User: The target is PtsN, a putative PTS IIA-like nitrogen-regulatory protein from Leptonema: MNLKDIIPADRIFHYSESPADKYALLEDLMDRTLAGTAFVNKREKILEALLDRERSMSTGIGSGIAIPHCSTQHIEGMLASIAILNEKLPFEAVDDRPVGIVVLLLLSRNDFDRHIKTLAAIARAFNQENLRDAVAATTTADEVVALFEKLG

The starting nanobody is: QVQLVESGGGLVQAGGSLRLSCAASGFTFSYSIMWWYRQAPGKEREWVAAIDTSGSTTWYADSVKGRFTISRDNAKNTVYLQMNSLKPEDTAVYYCNVLPLGPPNLGSQYWGQGTQVTVSA

The two are predicted to dock like this:
């Protein structure tokens, strides 16, 4: 499973300025991710599930990466997006470092196999220091897709 | 070193209950997704139940839904599988599996050596 197949170009977002905190970022990123999908009709329920998951335990996995995610009955299949932050945010990450790359993952509650395979692929790819550094230096979505094809 | 040690298997009569435990070490337990899978003789492995990092989200295979409950105790670095209303078709070796989502083992999958569950008619 390659990152380019998980995160399409129209769900790659560069933030020149970061929202006020991680919860504001998650709401904004989720809204961008849902835009143009039928799932916007369930926005409030999806947002509630996402924020509840993040409140229960931070998804900041270290090295400047967070993978906020939730599984909900209000999503069919999977939606993924990435925020690349010029200004890193506090995220209560496991290593206490601020986060500059945020991969959002919204999943159907009915498909654990897809959930684990997708999370594993994202985590394994971003365990590569060269991918993290290269993605952080991008300014366009096309640059990110090329990196995903090469390194993802 | 990541270590997963399953325990609690054994022989039980149909309709009975068992509780499996998986003791974990060598990674940040609270930043991990954990699941059980099983393999019966002559059959392919199948996943059984899974639990998110905090325990707030759980998943179950249809064959065990309503009978099995997965839980975790992050203070004890342990995941549990409570198996109720056991049937002979639940007979299998049960394996604990982990995906660490924090350092140092981020993104690698690990599994234990398994514990045998045998359900007699």
């Amino acid at each position: 499973m390659n990152l380019k197949d998980i995160i399409p170009a129209d769900r790659i977002f560069h933030y020149s300025e970061s929202p006020a905190d991680k919860y504001a970022l998650l709401e904004d990123l989720m809204d961008r991710t849902l835009a143009g999908t039928a799932f916007v009709n369930k926005r409030e329920k999806i947002l509630e599930a996402l924020l509840d998951r993040e409140r229960s335990m931070s998804t900041g996995i270290g090295s400047g990466i967070a993978i906020p995610h939730c599984s909900t009955q209000h999503i069919e299949g999977m939606l993924a997006s990435i925020a690349i932050l010029n200004e890193k945010l506090p995220f209560e990450a496991v290593d206490d470092r601020p986060v500059g790359i945020v991969v959002l993952l919204l999943l159907s509650r009915n498909d654990f196999d897809r959930h684990i395979k997708t999370l594993a692929a994202i985590a394994r790819a971003f365990n590569q220091e060269n991918l993290r550094d290269a993605v952080a230096a991008t300014t366009t979505a096309d640059e990110v897709v090329a990196l995903f094809e090469k390194l993802g | 070193q990541v270590q997963l040690v399953e325990s609690g298997g054994g022989l039980v009569q149909a309709g009975g209950s068992l509780r499996l435990s998986c003791a974990a070490s060598g990674f940040t337990f609270s930043y991990s997704i954990m699941w059980w899978y099983r393999q019966a003789p002559g059959k392919e492995r199948e996943w059984v139940a899974a639990i998110d990092t905090s325990g707030s989200t759980t998943w179950y295979a249809d064959s065990v839904k309503g009978r099995f409950t997965i839980s975790r105790d992050n203070a004890k670095n342990t995941v549990y599988l409570q198996m109720n209303s056991l049937k002979p078709e639940d007979t299998a070796v049960y394996y604990c599996n982990v995906l660490p989502l924090g350092p140092p083992n981020l993104g690698s999958q690990y599994w234990g050596q398994g514990t045998q569950v045998t359900v007699s008619a």

Where do they meet?

Model: The nanobody covers a helical stretch of the target, including Phe112, Ile116, Leu119 and Ala123, and neighboring loops carrying Met57, Ile61 and Val94. Its CDR2 makes polar contacts with target Arg53 and Ser56. Numbering is sequential along each chain, not by an antibody scheme. All structures and outcomes here are predictions, with no measurements behind them.

User: The first step is Leu106Trp, in the binder's CDR3. What happens?

Model: Leu106 rests against target Ile61, Ala123 and Asn127, with a backbone hydrogen bond to Asn127. The mutation ranks higher and gives the new working design. Tryptophan keeps those partners and adds target Ser63, Ile65, Phe126 and Arg132. Its broad ring probably fills the space between loop and helix more completely.

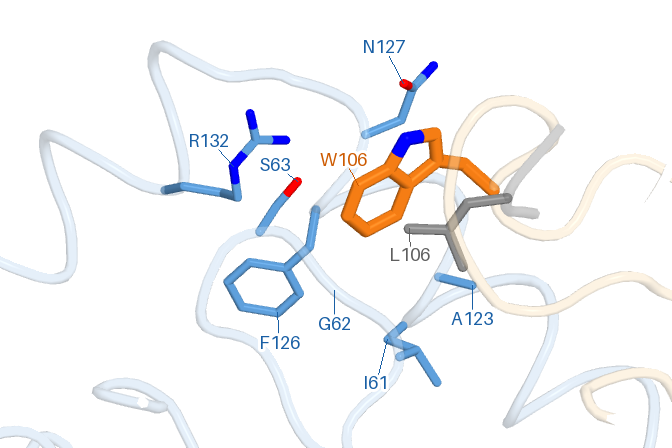
Leu106Trp, with the old side chain gray, the new one orange and target residues, including Ile61, Phe126 and Asn127, blue. The close-ups each come from a single predicted structure, whose polar contacts are dashed; only those that persist from model to model count as bonds in the text.

User: What about Gly107Asp, next door?

Model: Gly107 hydrogen-bonds through its backbone to target Arg124. Aspartate ranks far lower, so glycine stays. No reliable pose emerges, leaving no contacts to explain the drop, but an acid near an arginine evidently does not guarantee a useful salt bridge.

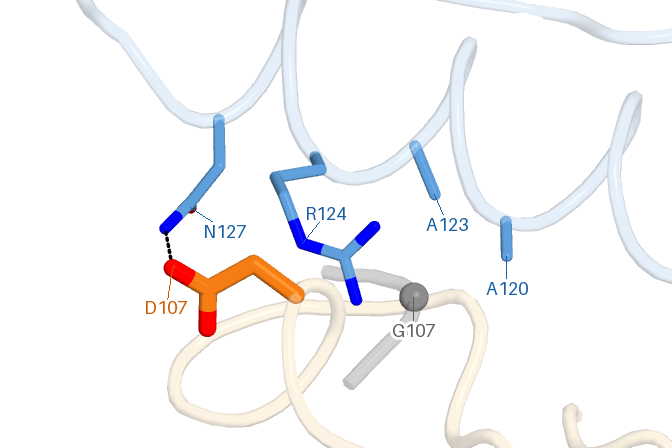
Gly107Asp beside target Ala123, Arg124 and Asn127.

User: And Ser30Thr, in CDR1?

Model: Ser30 only grazes target Met57. Predicted affinity is about unchanged, and serine stays. Threonine sits against Met57 while binder Tyr31 loses contact with target Ile61, so the gain and loss may cancel.

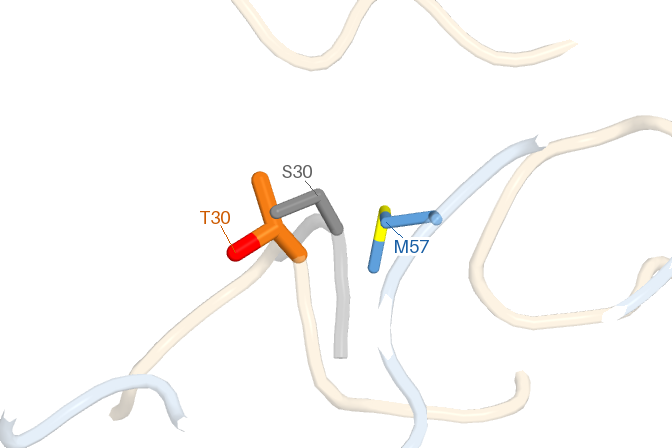
Ser30Thr next to target Met57.

User: How does Gly107Asn fare?

Model: It replaces the same glycine, whose backbone bonds to target Arg124. The calculation strongly disfavors it, and it is dropped. Asparagine leans on Arg124 without that bond, although binder Pro103 gains contact with target Val94. Since charged and neutral replacements both fare badly, this turn probably needs glycine's small size or backbone freedom.

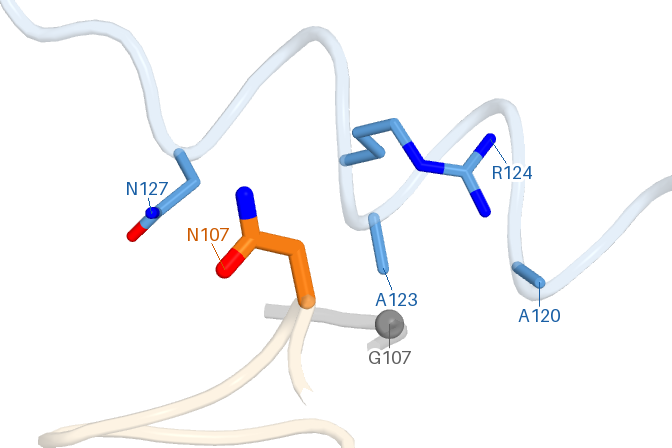
Gly107Asn near target Ala120, Arg124 and Asn127.

User: What does Leu99Phe do?

Model: Leu99, in CDR3, lies against target Ile116, Leu119 and Ala120. The mutant is predicted to bind far worse, so leucine remains. Without a dependable pose the cause is uncertain, though a rigid ring may not fit so close to the helix.

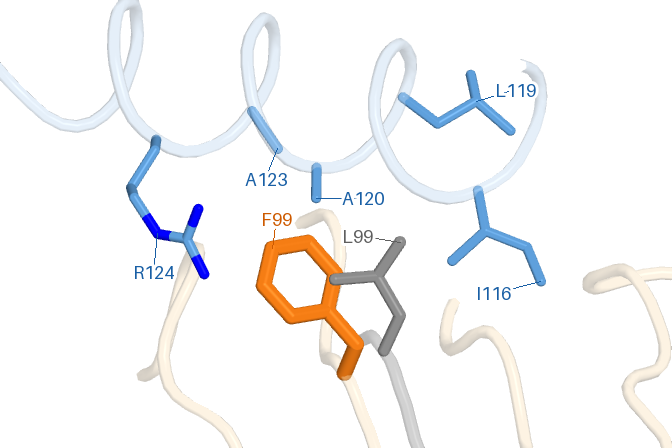
Leu99Phe facing target Ile116, Leu119 and Ala120.

User: And Trp59His, in CDR2?

Model: Trp59 touches target Ser71, Phe112 and His115 and hydrogen-bonds to the backbone of target Arg109. Histidine ranks lower and is not kept. It retains only Phe112, while binder Ile33 loses target Phe112 and binder Leu99 loses target Ile116. The smaller ring seems unable to span this patch.

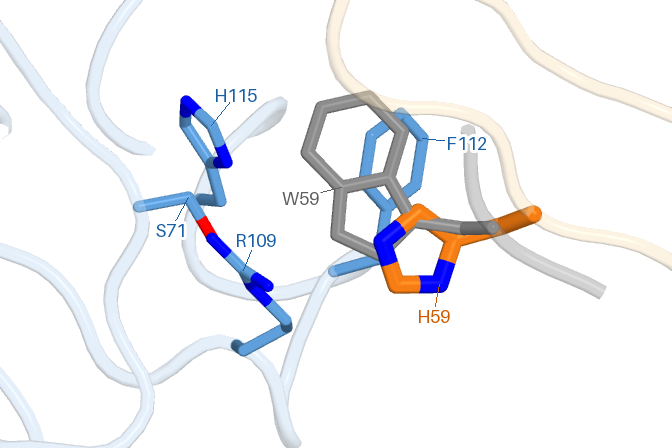
Trp59His with target Ser71, Arg109, Phe112 and His115.

User: What comes of Ala50Ile?

Model: Ala50, also in CDR2, touches target Phe112. Predicted affinity is lower, so alanine stays. Isoleucine additionally reaches target Ile116, and binder Tyr31 picks up target Ser58. However, binder Ile33 and Trp35 lose Phe112, and binder Leu99 loses Ile116. The extra bulk apparently makes contacts at its neighbors' expense.

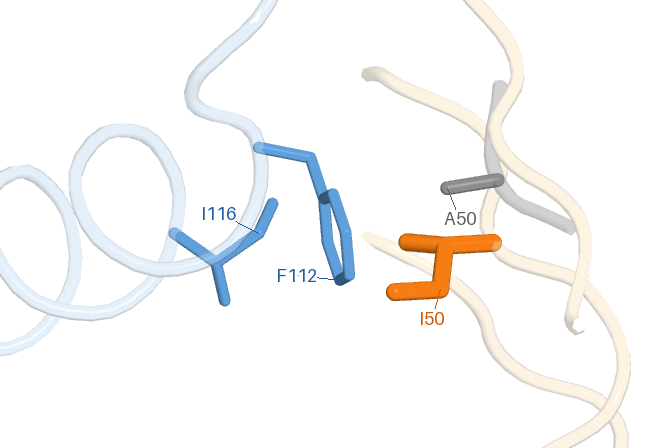
Ala50Ile against target Phe112 and Ile116.

User: How about Trp59Phe?

Model: The tryptophan spans target Ser71, Phe112 and His115 and bonds to the Arg109 backbone. This mutation is disfavored by the calculation and set aside. Phenylalanine keeps Phe112 and His115, and binder Trp106 gains a backbone bond to target Asn127, but binder Ile33 and Leu99 lose packing. Both replacements give up Ser71 and the Arg109 bond, suggesting that tryptophan's reach and ring NH matter together.

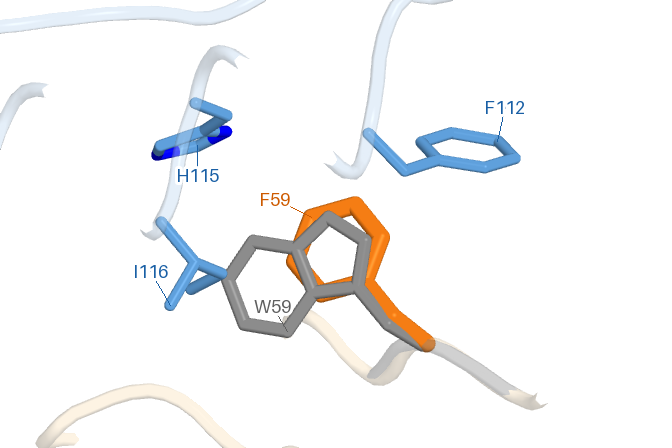
Trp59Phe near target Phe112, His115 and Ile116, with the old binder overlaid on the new pose.

User: What happens with Tyr31Arg, in CDR1?

Model: Tyr31 contacts target Met57, Ile61 and Val94 and hydrogen-bonds to the Ser58 backbone. Arginine is predicted to bind better and joins Trp106 in the working design. It keeps Val94 and bonds to the backbones of target Ser58, Gly60 and Glu92. Its long side chain, tipped with hydrogen-bond donors, likely suits the exposed carbonyls of these loops.

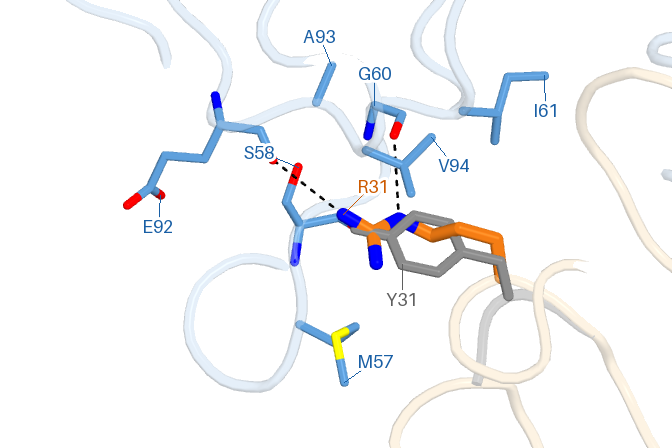
Tyr31Arg among target Ser58, Gly60, Glu92 and Val94.

User: And Ile33Val?

Model: Ile33, in CDR1, nestles against target Phe112 and Ile116. Valine ranks far lower and is discarded. There is no trustworthy pose to interpret, but losing even one carbon might loosen this hydrophobic cluster.

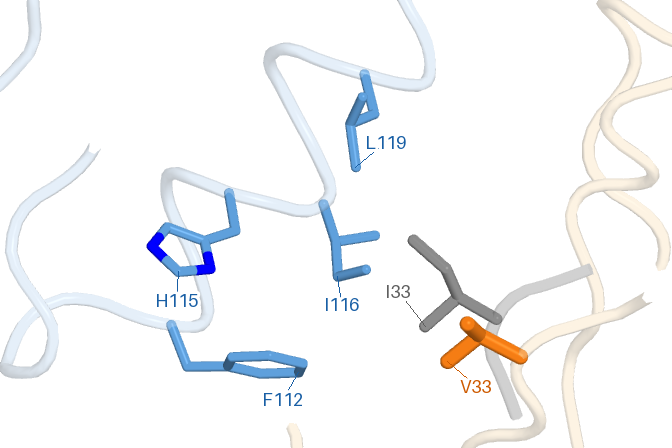
Ile33Val by target Phe112, His115, Ile116 and Leu119.

User: What does Trp106Tyr give?

Model: Trp106 now contacts target Ile61, Ser63, Ile65, Ala123, Phe126 and Asn127, with a hydrogen bond to Asn127 and a backbone-to-backbone bond with Arg124. Predicted affinity is far lower, so tryptophan stays. The mutant cannot be placed with confidence. With leucine also ranking below tryptophan, the indole's size and shape probably count for more than aromaticity alone.

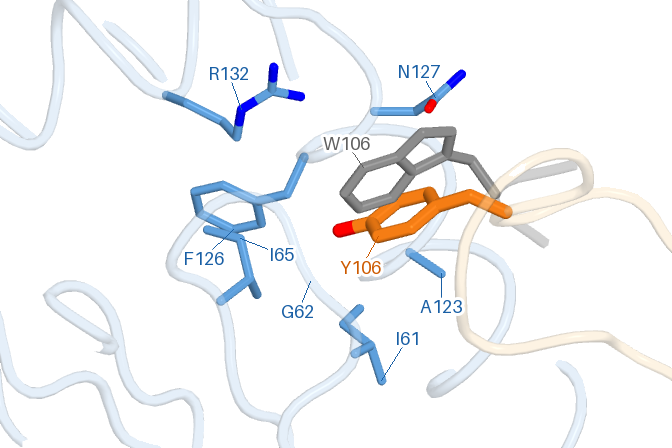
Trp106Tyr amid target Ile61, Ile65, Phe126 and Asn127.

User: How does Pro103Tyr turn out?

Model: Pro103, in CDR3, just brushes target Ile61 and Ser63. The mutation is heavily disfavored by the calculation, and proline remains. Tyrosine forms a backbone-to-backbone bond with Ile61, but the pose shifts: binder Ser30 loses target Met57, and binder Arg31 loses target Gly60 and Val94. Proline may matter by shaping the loop.

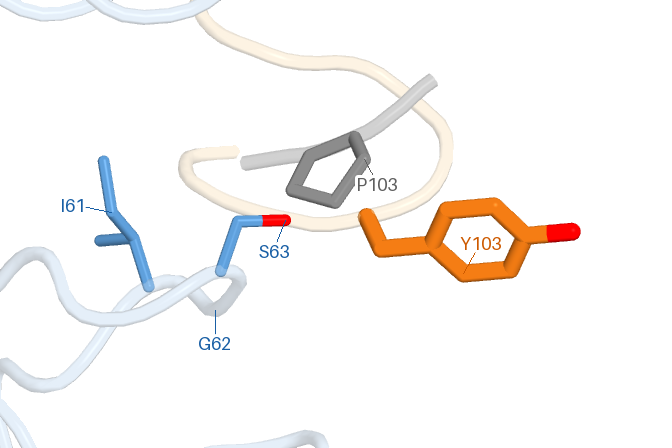
Pro103Tyr alongside target Ile61, Gly62 and Ser63.

User: What about Ser54Thr, in CDR2?

Model: Ser54 touches and hydrogen-bonds to target Ser56. Threonine is predicted to bind far worse and is left out. It still touches Ser56, but without the bond, and the nanobody moves. Binder Thr53 and Arg31 lose their bonds to target Arg53 and Gly60, respectively, and binder Ser30 leaves target Met57. The added methyl may be too much for a close polar contact.

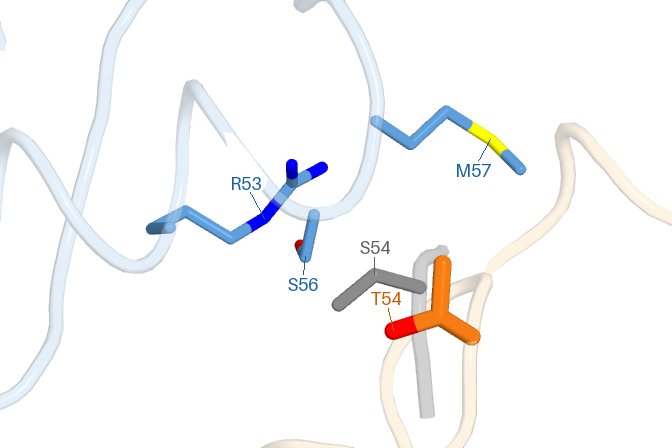
Ser54Thr near target Arg53, Ser56 and Met57.

User: And Ser108Trp?

Model: Ser108, in CDR3, has no consistent contact with the target. The mutant ranks lower, so serine stays. Tryptophan lies against target Arg124, while binder Ser54 loses its packing against target Ser56. These small changes do not clearly explain the result.

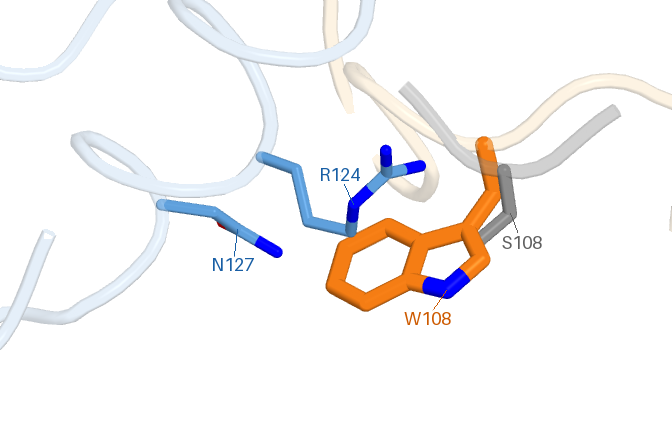
Ser108Trp beside target Arg124 and Asn127.

User: What follows from Arg31Leu?

Model: Arg31 bonds to the backbones of target Ser58, Gly60 and Glu92 and touches Val94. Predicted affinity is lower, and arginine is retained. Leucine contacts target Ile61 and Val94, but its side chain cannot donate hydrogen bonds. Arginine outranks both tyrosine and leucine, plausibly because it satisfies more of the loop backbone.

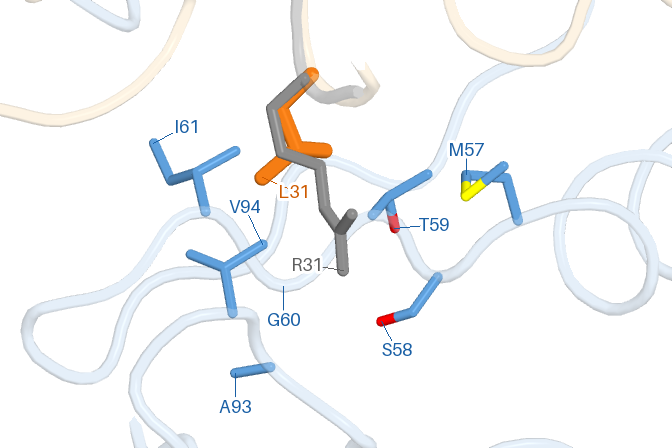
Arg31Leu among target Ser58, Gly60, Ile61 and Val94.

User: How does Trp35Met fare?

Model: Trp35, in CDR1, presses against target Phe112 and Ile116. Methionine is favored by the calculation and enters the working design. It has the same partners, and binder Ser54 loses its packing against target Ser56, so the contacts do not explain the gain. A slimmer, flexible side chain may simply settle more easily into the cluster.

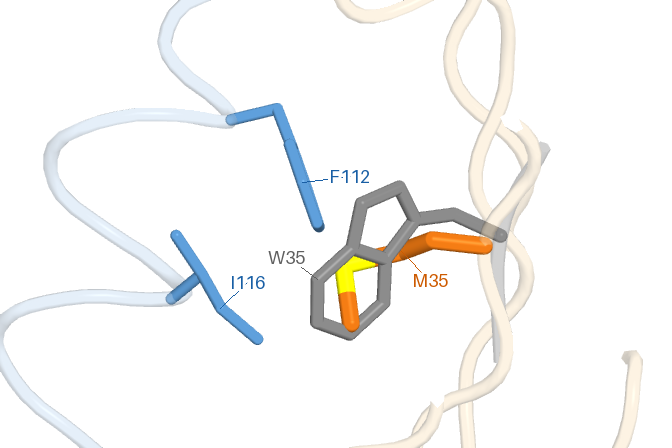
Trp35Met against target Phe112 and Ile116.

User: Which design is best overall?

Model: The one combining Tyr31Arg, Trp35Met and Leu106Trp. It ranks far higher than the start, and its interface is predicted with confidence.

Its sequence is: QVQLVESGGGLVQAGGSLRLSCAASGFTFSRSIMMWYRQAPGKEREWVAAIDTSGSTTWYADSVKGRFTISRDNAKNTVYLQMNSLKPEDTAVYYCNVLPLGPPNWGSQYWGQGTQVTVSA

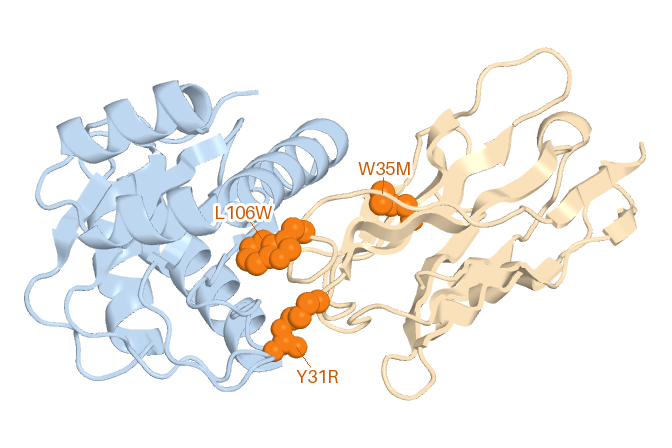
The whole final complex, with the target pale blue, the binder pale orange and the side chains that differ from the start as orange spheres.

User: So what does this target want from a binder?

Model: The predictions favor closely fitted hydrophobic side chains around target Phe112 and Ile116, supplied by binder Ile33, Met35, Trp47, Ala50 and Leu99. They favor tryptophan at binder positions 59 and 106, where it combines broad packing with hydrogen bonding, and arginine at 31 to bond with the target's loop backbone. Binder Asp52 and Thr53 keep a salt bridge and a hydrogen bond to target Arg53, though no mutation tests them.

They disfavor the bulkier replacements tried at binder positions 50, 54, 99 and 108, a shorter side chain at 33, smaller rings at 59 and 106, and leucine at 31. They also favor keeping Pro103 and Gly107, which probably set the shape of CDR3. A new contact is not enough on its own, especially when it costs the packing or hydrogen bonds around it.